Editing a minibinder against a Nitrospirales PAS domain-containing protein

The target, a PAS domain-containing protein from Nitrospirales (possibly one domain of it): MSSERWSKAMWEEFLSRIFSGDHVSFVPHKIFRWDENGIYLDCFFPVPCRHLLGGEHLLGRTINEVLPKDSARSLKKALTNTLKTQRPQDVQLVFPTLGKKVVAVVRVFPYESDVLGFITDHYLDGCPVISVSPQDPSLAFLKGSSTYTK

The starting design, a 93-residue minibinder: SPREKRLRRYQYVKILWGIMPSELRKKVLSVTSEFIGMIRRQMRKEGETPNSREFLRMFEDFRDKLRRVPDEGVRKAILDFIKDMEDFLDRIQ

Structure prediction before any mutation:
């Protein structure tokens, strides 16, 4: 029964590969679920990336506790809007990590009475027209809010 | 439960499949082509049977279909293939 055995094993591996997000070319890097009030309910990392948005330690916390003030406000507005309109909403979040400005593009969708968010893009460094040092002082202000200028 | 958590996360991935169809097509075509090669190598090692030929044919037909479907059909094509293959594998057990 060798063909039946190896066929099933190959099929299980194929399913594992297409459901996995462990390749960077398959977006998103992270999936989150929040309730209607902005409490983190779930977190799934299809792509291993220790530099972006934390993981399991976020569960049970609010968006306001996790994100800078301006980003938290923008995300909460997107959560409300996607639930009210039942349409996807895109939001740009800015936060510091490892002394750099991270900009994440998040698309949110209704999921039952909750909201799913998918990080579809992110940027770690500045514009090609202007060289941006990793220690650029203009990036220090990302801790509380964001300005992206080049 | 761990099982419920895994099933919920599969639901998240399926929702994701609906929002970036061109990226999904690219990934699944790459994986499918890799597995067609692996299936062919295994058939050379173990010998061909009617079941292994049908297994390979289903992957090849899926690859061809996935290349042709419009973006809005990508998720459905993948889910249909999964169902058809699960049914096939159940029949040959």
């Amino acid at each position: 029964m060798s063909s039946e055995r190896w066929s099933k094993a190959m099929w299980e591996e194929f399913l594992s590969r297409i459901f996995s997000g462990d390749h960077v070319s398959f977006v998103p890097h992270k999936i989150f679920r929040w309730d209607e009030n902005g409490i983190y309910l779930d977190c799934f990392f299809p792509v291993p990336c220790r530099h972006l948005l934390g993981g399991e330690h976020l569960l049970g916390r609010t968006i306001n506790e996790v994100l800078p003030k301006d980003s938290a406000r923008s995300l909460k507005k997107a959560l409300t809007n996607t639930l009210k309109t039942q349409r996807p909403q895109d939001v740009q979040l800015v936060f510091p990590t490892l002394g750099k400005k991270v900009v994440a593009v998040v698309r949110v969708f209704p999921y039952e009475s909750d909201v799913l968010g998918f990080i579809t893009d992110h940027y770690l460094d500045g514009c090609p027209v202007i060289s941006v040092s990793p220690q650029d002082p203009s990036l220090a202000f990302l801790k509380g809010s964001s300005t992206y200028t080049k | 439960s761990p099982r419920e958590k895994r099933l919920r996360r599969y639901q998240y991935v399926k929702i994701l499949w609906g929002i970036m169809p061109s990226e999904l097509r690219k990934k699944v075509l790459s994986v499918t082509s890799e597995f067609i090669g692996m299936i062919r190598r295994q058939m050379r090692k173990e010998g061909e049977t009617p079941n292994s030929r049908e297994f390979l044919r289903m992957f090849e037909d899926f690859r061809d279909k996935l290349r042709r479907v419009p973006d809005e059909g990508v998720r459905k094509a993948i889910l249909d293939f999964i169902k058809d293959m699960e049914d096939f594998l159940d029949r040959i057990q």

The site combines a helical stretch of the target, presenting W6, M10, W11, F14, R17, I18 and F19, with strands carrying R33, D42, F44, F109, Y111 and F118. The starting binder sets helix 1 against the strands and F19, while helices 2, 3 and 4 gather around the helical stretch. All structures and binding outcomes here are computed predictions, not measurements. Every edit is to the binder and is made on the running best.

Round 1. True or false: compared with the running best, E34D changes predicted binding very little.

Result: True. In binder helix 2, E34 forms a salt bridge with target R17, whereas the shorter aspartate makes no steady contact. The bridge seems to contribute little, and the starting design remains the running best.

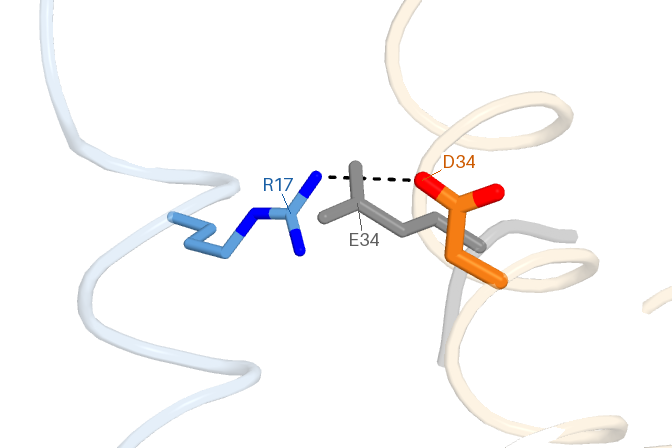
E34D near target R17, with the old side chain in gray, the new one in orange and target residues in blue. The close-ups each come from a single predicted structure, whose polar contacts are dashed; the text counts only contacts that most of the models share.

Round 2. Is the M85V variant predicted to be a stronger or weaker binder than the running best?

Result: Neither, about on par. Methionine and valine both rest against target W11 from helix 4, so a smaller hydrophobic group appears sufficient, although binder F55 loses touch with target M10. The edit is not kept.

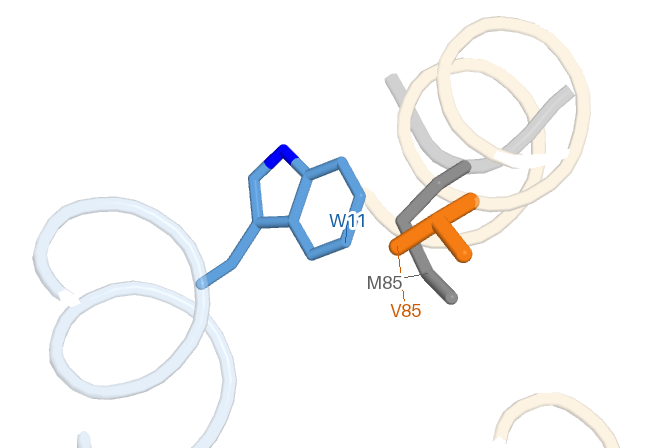
M85V beside target W11.

Round 3. Where does the I82M variant land in predicted binding relative to the running best?

Result: On par. Like isoleucine, methionine at this helix 4 position meets target W11, L15 and F19. Their similar size and greasiness probably make them interchangeable here. I82 stays.

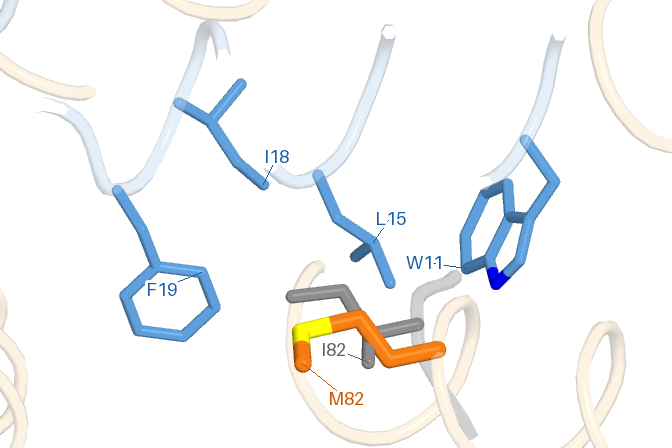
I82M with target W11, L15, I18 and F19.

Round 4. True or false: K14A leaves predicted binding close to that of the running best.

Result: False; predicted binding improves. In helix 1, K14 lies against target F19, which alanine only grazes. Elsewhere, binder K5 gains contact with target F44 and a hydrogen bond to the backbone of target C43, while binder R8 is no longer close to the like-charged target R33. Removing a long, charged side chain may let the helix settle more comfortably. K14A becomes the running best.

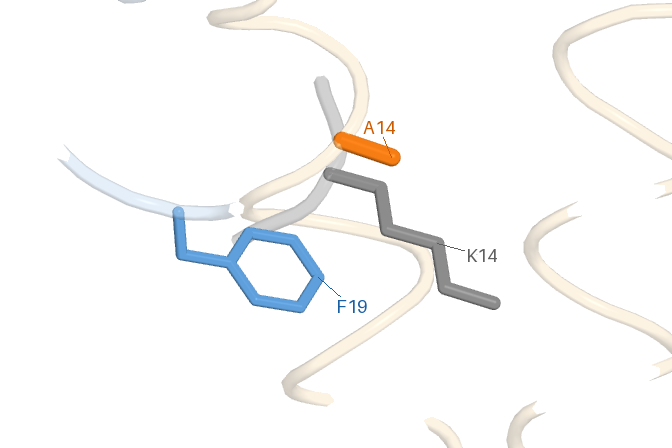
K14A beside target F19.

Round 5. Is F35M+I78F expected to bind more strongly or more weakly than the running best?

Result: Much more weakly. In helix 2, M35 keeps the phenylalanine's contacts with target M10, E13 and F14 but loses R17. In helix 4, I78 hardly reaches target I18, while F78 presses on I18 and F19. Binder K5 loses its new contacts, and binder R8 its salt bridge with target D42. This round cannot separate the edits, and both are dropped.

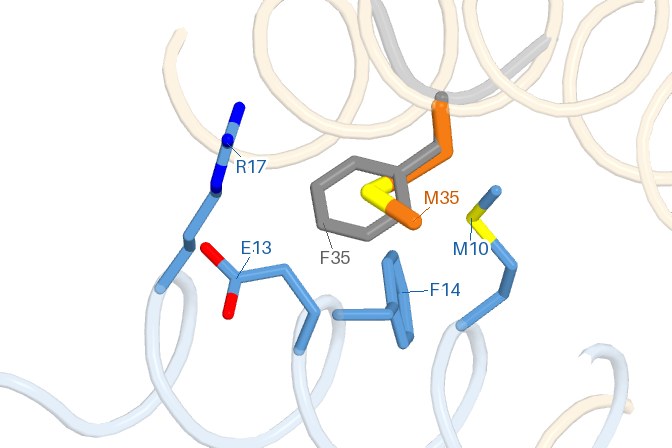
F35M with target M10, E13, F14 and R17, the old binder overlaid on the new pose.

Round 6. Where does L16F+F55I land in predicted binding relative to the running best?

Result: Far below it. In helix 1, F16 stays against target F26, P28 and F118 and adds V27 and T120, but gives up F109 and a backbone hydrogen bond to S25. In helix 3, F55 covers target W6, S7 and M10, which isoleucine scarcely reaches. Either crowding at 16 or a gap at 55 could be responsible. Neither edit is kept.

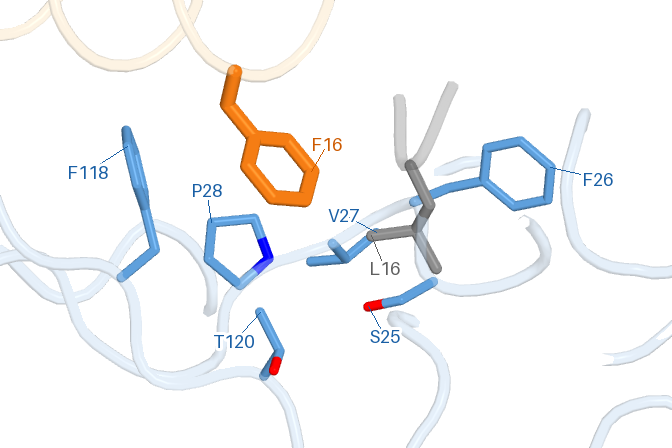
L16F with target S25, F26, V27, P28, F118 and T120, the old binder overlaid on the new pose.

Round 7. True or false: compared with the running best, Y10V+S52Y makes little difference to predicted binding.

Result: False; predicted binding deteriorates. Valine in helix 1 retains the tyrosine's contact with target F19 but loses L15. Y52 in helix 3 adds target S3 to the serine's contact with W6. The lost hydrophobic coverage may matter, though neither edit is tested alone. Both are discarded.

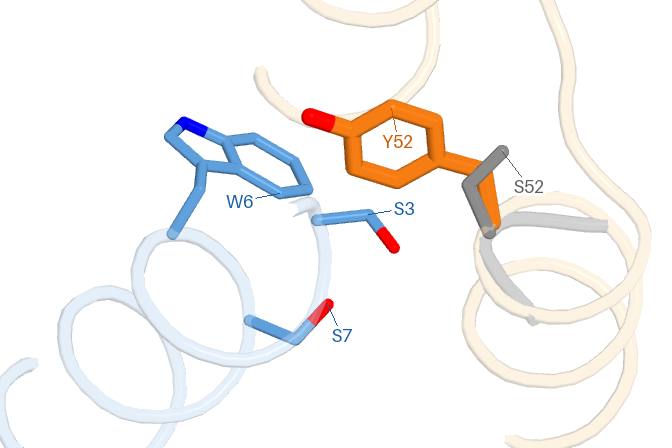
S52Y with target S3, W6 and S7, the old binder overlaid on the new pose.

Round 8. Is the I78F variant predicted to be a stronger or weaker binder than the running best?

Result: Much weaker. The ring again reaches target I18 and F19, and binder K5 and R8 lose the same contacts as in round 5. I78F alone could therefore account for that round's drop. The added bulk probably disturbs the fit more than its contacts repay, and I78 stays.

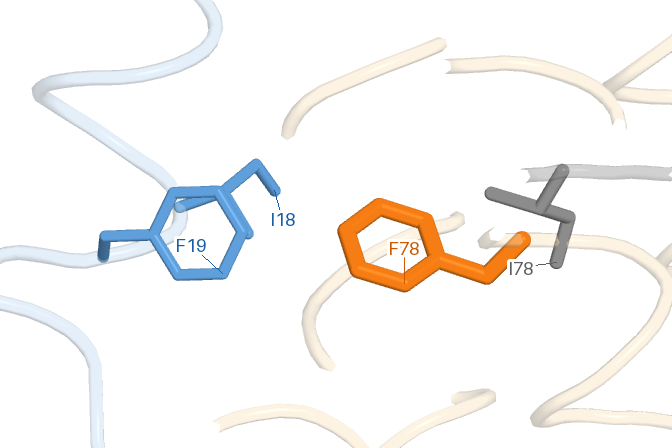
I78F beside target I18 and F19.

Round 9. Where does G18S fall in predicted binding relative to the running best?

Result: Below it. G18 in helix 1 only brushes target H23, whereas S18 forms a backbone-to-backbone hydrogen bond with it. Binder K5 and R8 again lose their hold on target D42, C43 and F44. Glycine may allow a backbone shape that suits the helix better, and it stays.

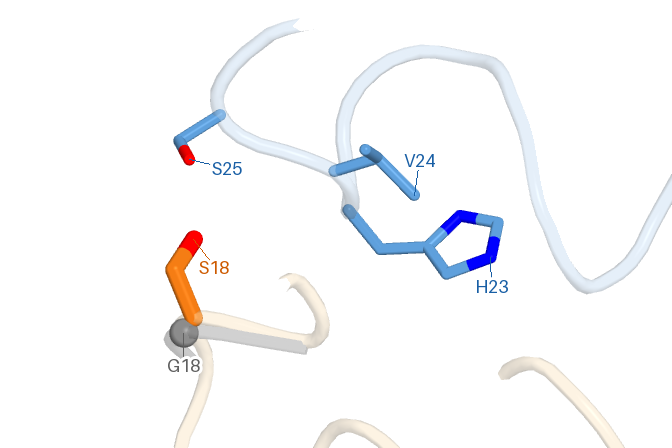
G18S with target H23, V24 and S25.

Round 10. True or false: T32Y+I82W barely changes predicted binding from that of the running best.

Result: False; predicted binding deteriorates sharply. Position 32 in helix 2 only skims target F14 with either side chain. W82 meets the same target W11, L15 and F19 as isoleucine, but the pose shifts. Tryptophan may be too large where methionine fits, though tyrosine could also be responsible. Both edits are dropped.

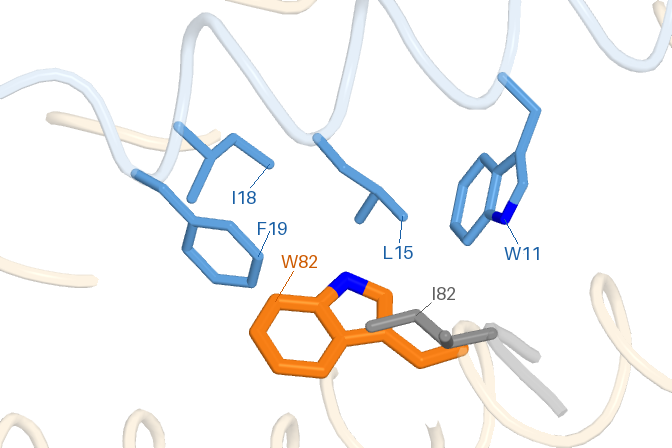
I82W with target W11, L15, I18 and F19.

Round 11. Is S22E predicted to make a stronger or weaker binder than the running best?

Result: Weaker. Neither side chain at this helix 2 position touches the target steadily, so local contacts do not explain the drop. Binder K5 and R8 lose their contacts yet again, a change so common that it says little about any one edit. S22 stays.

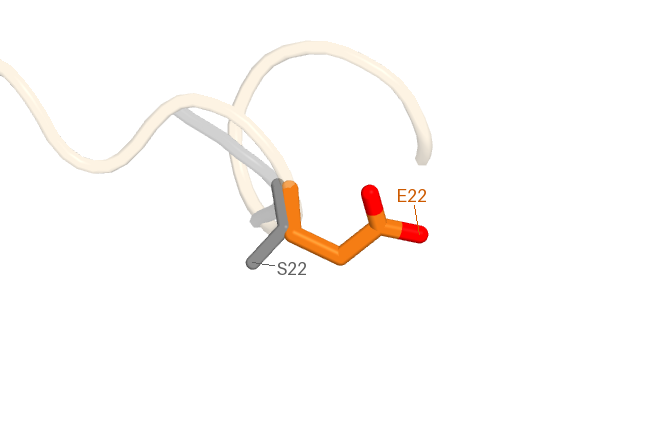
S22E, with no target residue close enough to be drawn.

Round 12. Where does the E86W variant land in predicted binding relative to the running best?

Result: Below it. E86 in helix 4 hydrogen-bonds to target W11, while tryptophan instead lies against W11 and L15. The extra hydrophobic contact apparently does not make up for the lost bond or the added bulk. E86 stays.

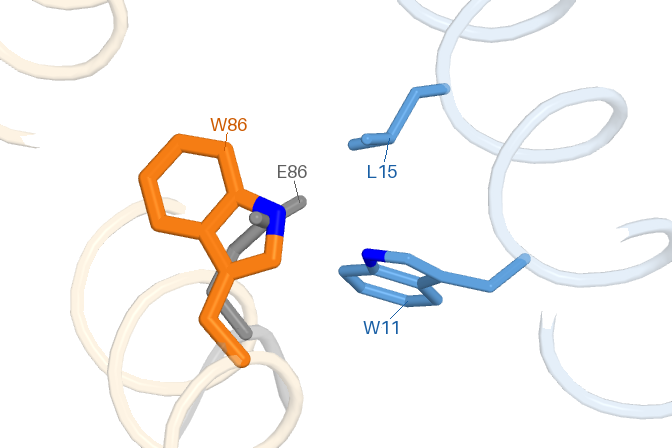
E86W with target W11 and L15, the old binder overlaid on the new pose.

Round 13. True or false: compared with the running best, A14K+M38Q changes predicted binding very little.

Result: False; predicted binding deteriorates. Lysine returns to target F19, undoing round 4. In helix 2, M38 rests on target M10, which the polar glutamine hardly touches. The reversal could suffice to explain the drop, leaving glutamine's share unknown. Neither edit is kept.

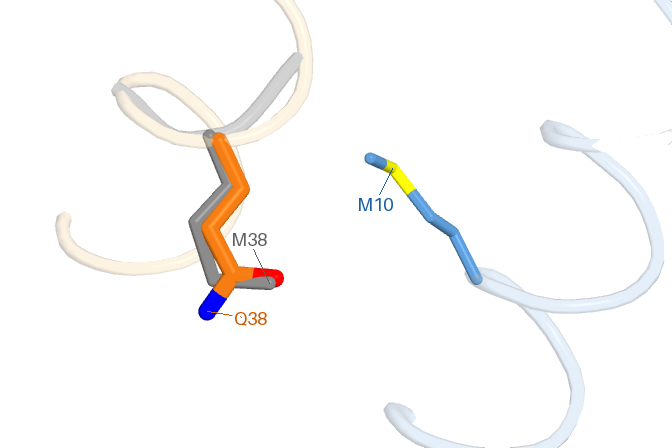
M38Q beside target M10, the old binder overlaid on the new pose.

Round 14. Is I15K+F35M predicted to be a stronger or weaker binder than the running best?

Result: Stronger. In helix 1, I15 sits against target F109, Y111 and L116, but K15 lies against F19 as the pose shifts. M35 keeps target M10, E13 and F14 and releases R17. Binder R3 takes over from K5 at target C43 and F44, and binder R6 replaces R8 in the salt bridge with target D42.

Lysine is costly to bury in a hydrophobic patch, so it may push helix 1 into a new seating, though neither edit is isolated. Both join K14A in the running best.

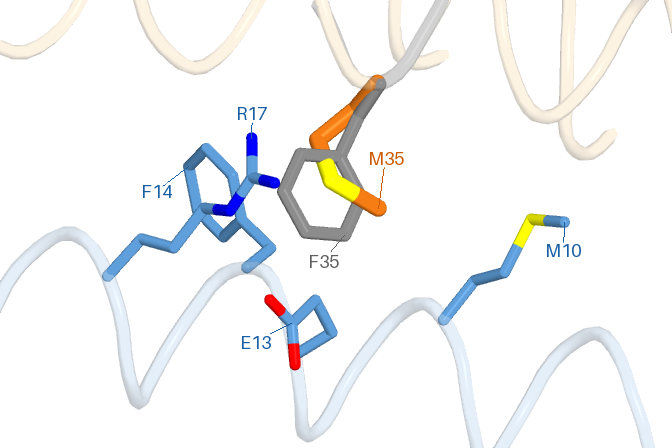
F35M with target M10, E13, F14 and R17, the old binder overlaid on the new pose.

Round 15. Where does M35F+Q42R land in predicted binding relative to the running best?

Result: Far below it. F35 regains target R17, and R42, also in helix 2, meets target W6 and M10 as glutamine does. The pose shifts, with binder K5 and R8 displacing R3 and R6 at target F44 and D42. Methionine's flexibility may help sustain the newer seating, or arginine may upset it. Both edits are discarded.

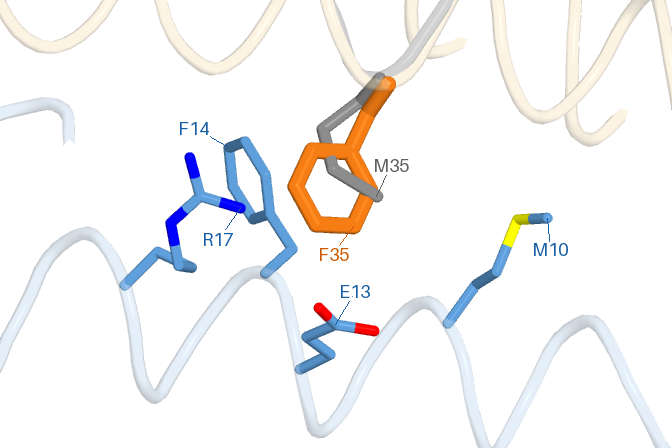
M35F with target M10, E13, F14 and R17, the old binder overlaid on the new pose.

Round 16. True or false: G73D leaves predicted binding close to that of the running best.

Result: True. This helix 4 position makes no steady target contact as glycine or aspartate, which probably explains why the added charge is tolerated. G73 stays.

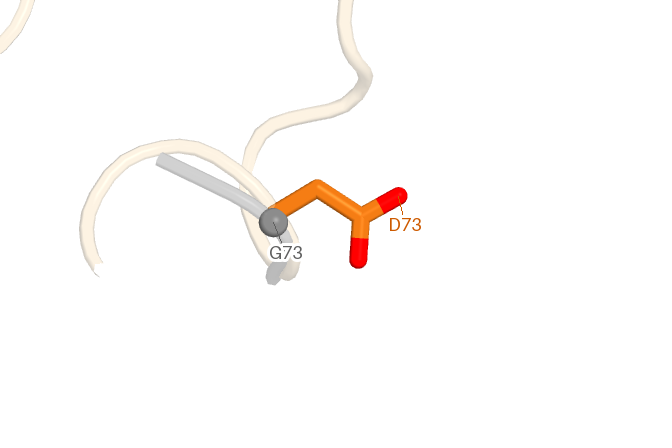
G73D, with no target residue close enough to be drawn.

Round 17. Is I78F, made on the present running best, predicted to bind more strongly or more weakly?

Result: Much more weakly. I78 now has no steady target contact, while F78 pushes against target F14, I18 and F19. The pose shifts, and binder R3 and R6 lose their contacts. The ring seems too bulky for either seating, and I78 stays.

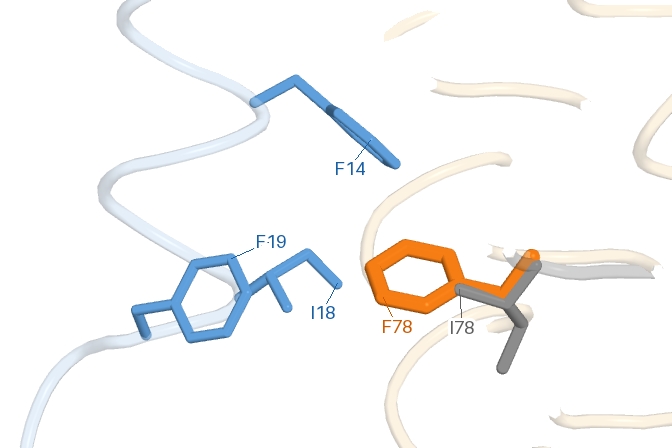
I78F with target F14, I18 and F19, the old binder overlaid on the new pose.

The best design overall is K14A+I15K+F35M, from round 14. It is predicted to bind far better than the start, with a confidently modelled interface.

Its sequence: SPREKRLRRYQYVAKLWGIMPSELRKKVLSVTSEMIGMIRRQMRKEGETPNSREFLRMFEDFRDKLRRVPDEGVRKAILDFIKDMEDFLDRIQ

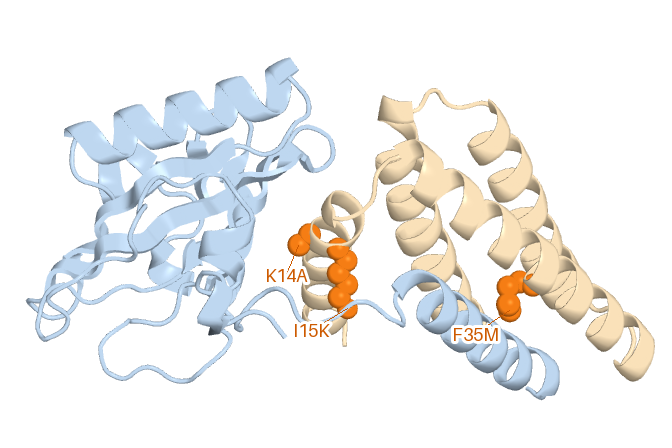
The final complex, with the target in pale blue, the binder in pale orange and the side chains that differ from the start as orange spheres.

Against the target's helical stretch, the predictions favor a close-fitting hydrophobic surface. Binder M35, M38, I39 and F55 cover target M10, and binder F59, F81, I82, M85 and L89 surround target W11. Methionine serves as well as isoleucine at binder 82, and valine as well as methionine at 85. The salt bridge from binder E34 to target R17 appears dispensable in the starting design.

On the strands, the favored seating puts compact binder V13 and A14 against target F109 and its hydrophobic neighbors, while binder K15 lies by target F19. Binder Y10 hydrogen-bonds to target R33 and D42, binder R6 pairs with target D42, and binder R3 holds target C43 and F44. The support for K15 and M35 is as a pair.

The predictions disfavor phenylalanine at binder 78 most clearly, and also lysine at 14, serine at 18, glutamate at 22 and tryptophan at 86. New aromatic bulk repeatedly adds contact without improving predicted binding, so this target appears to reward side chains sized to the available space.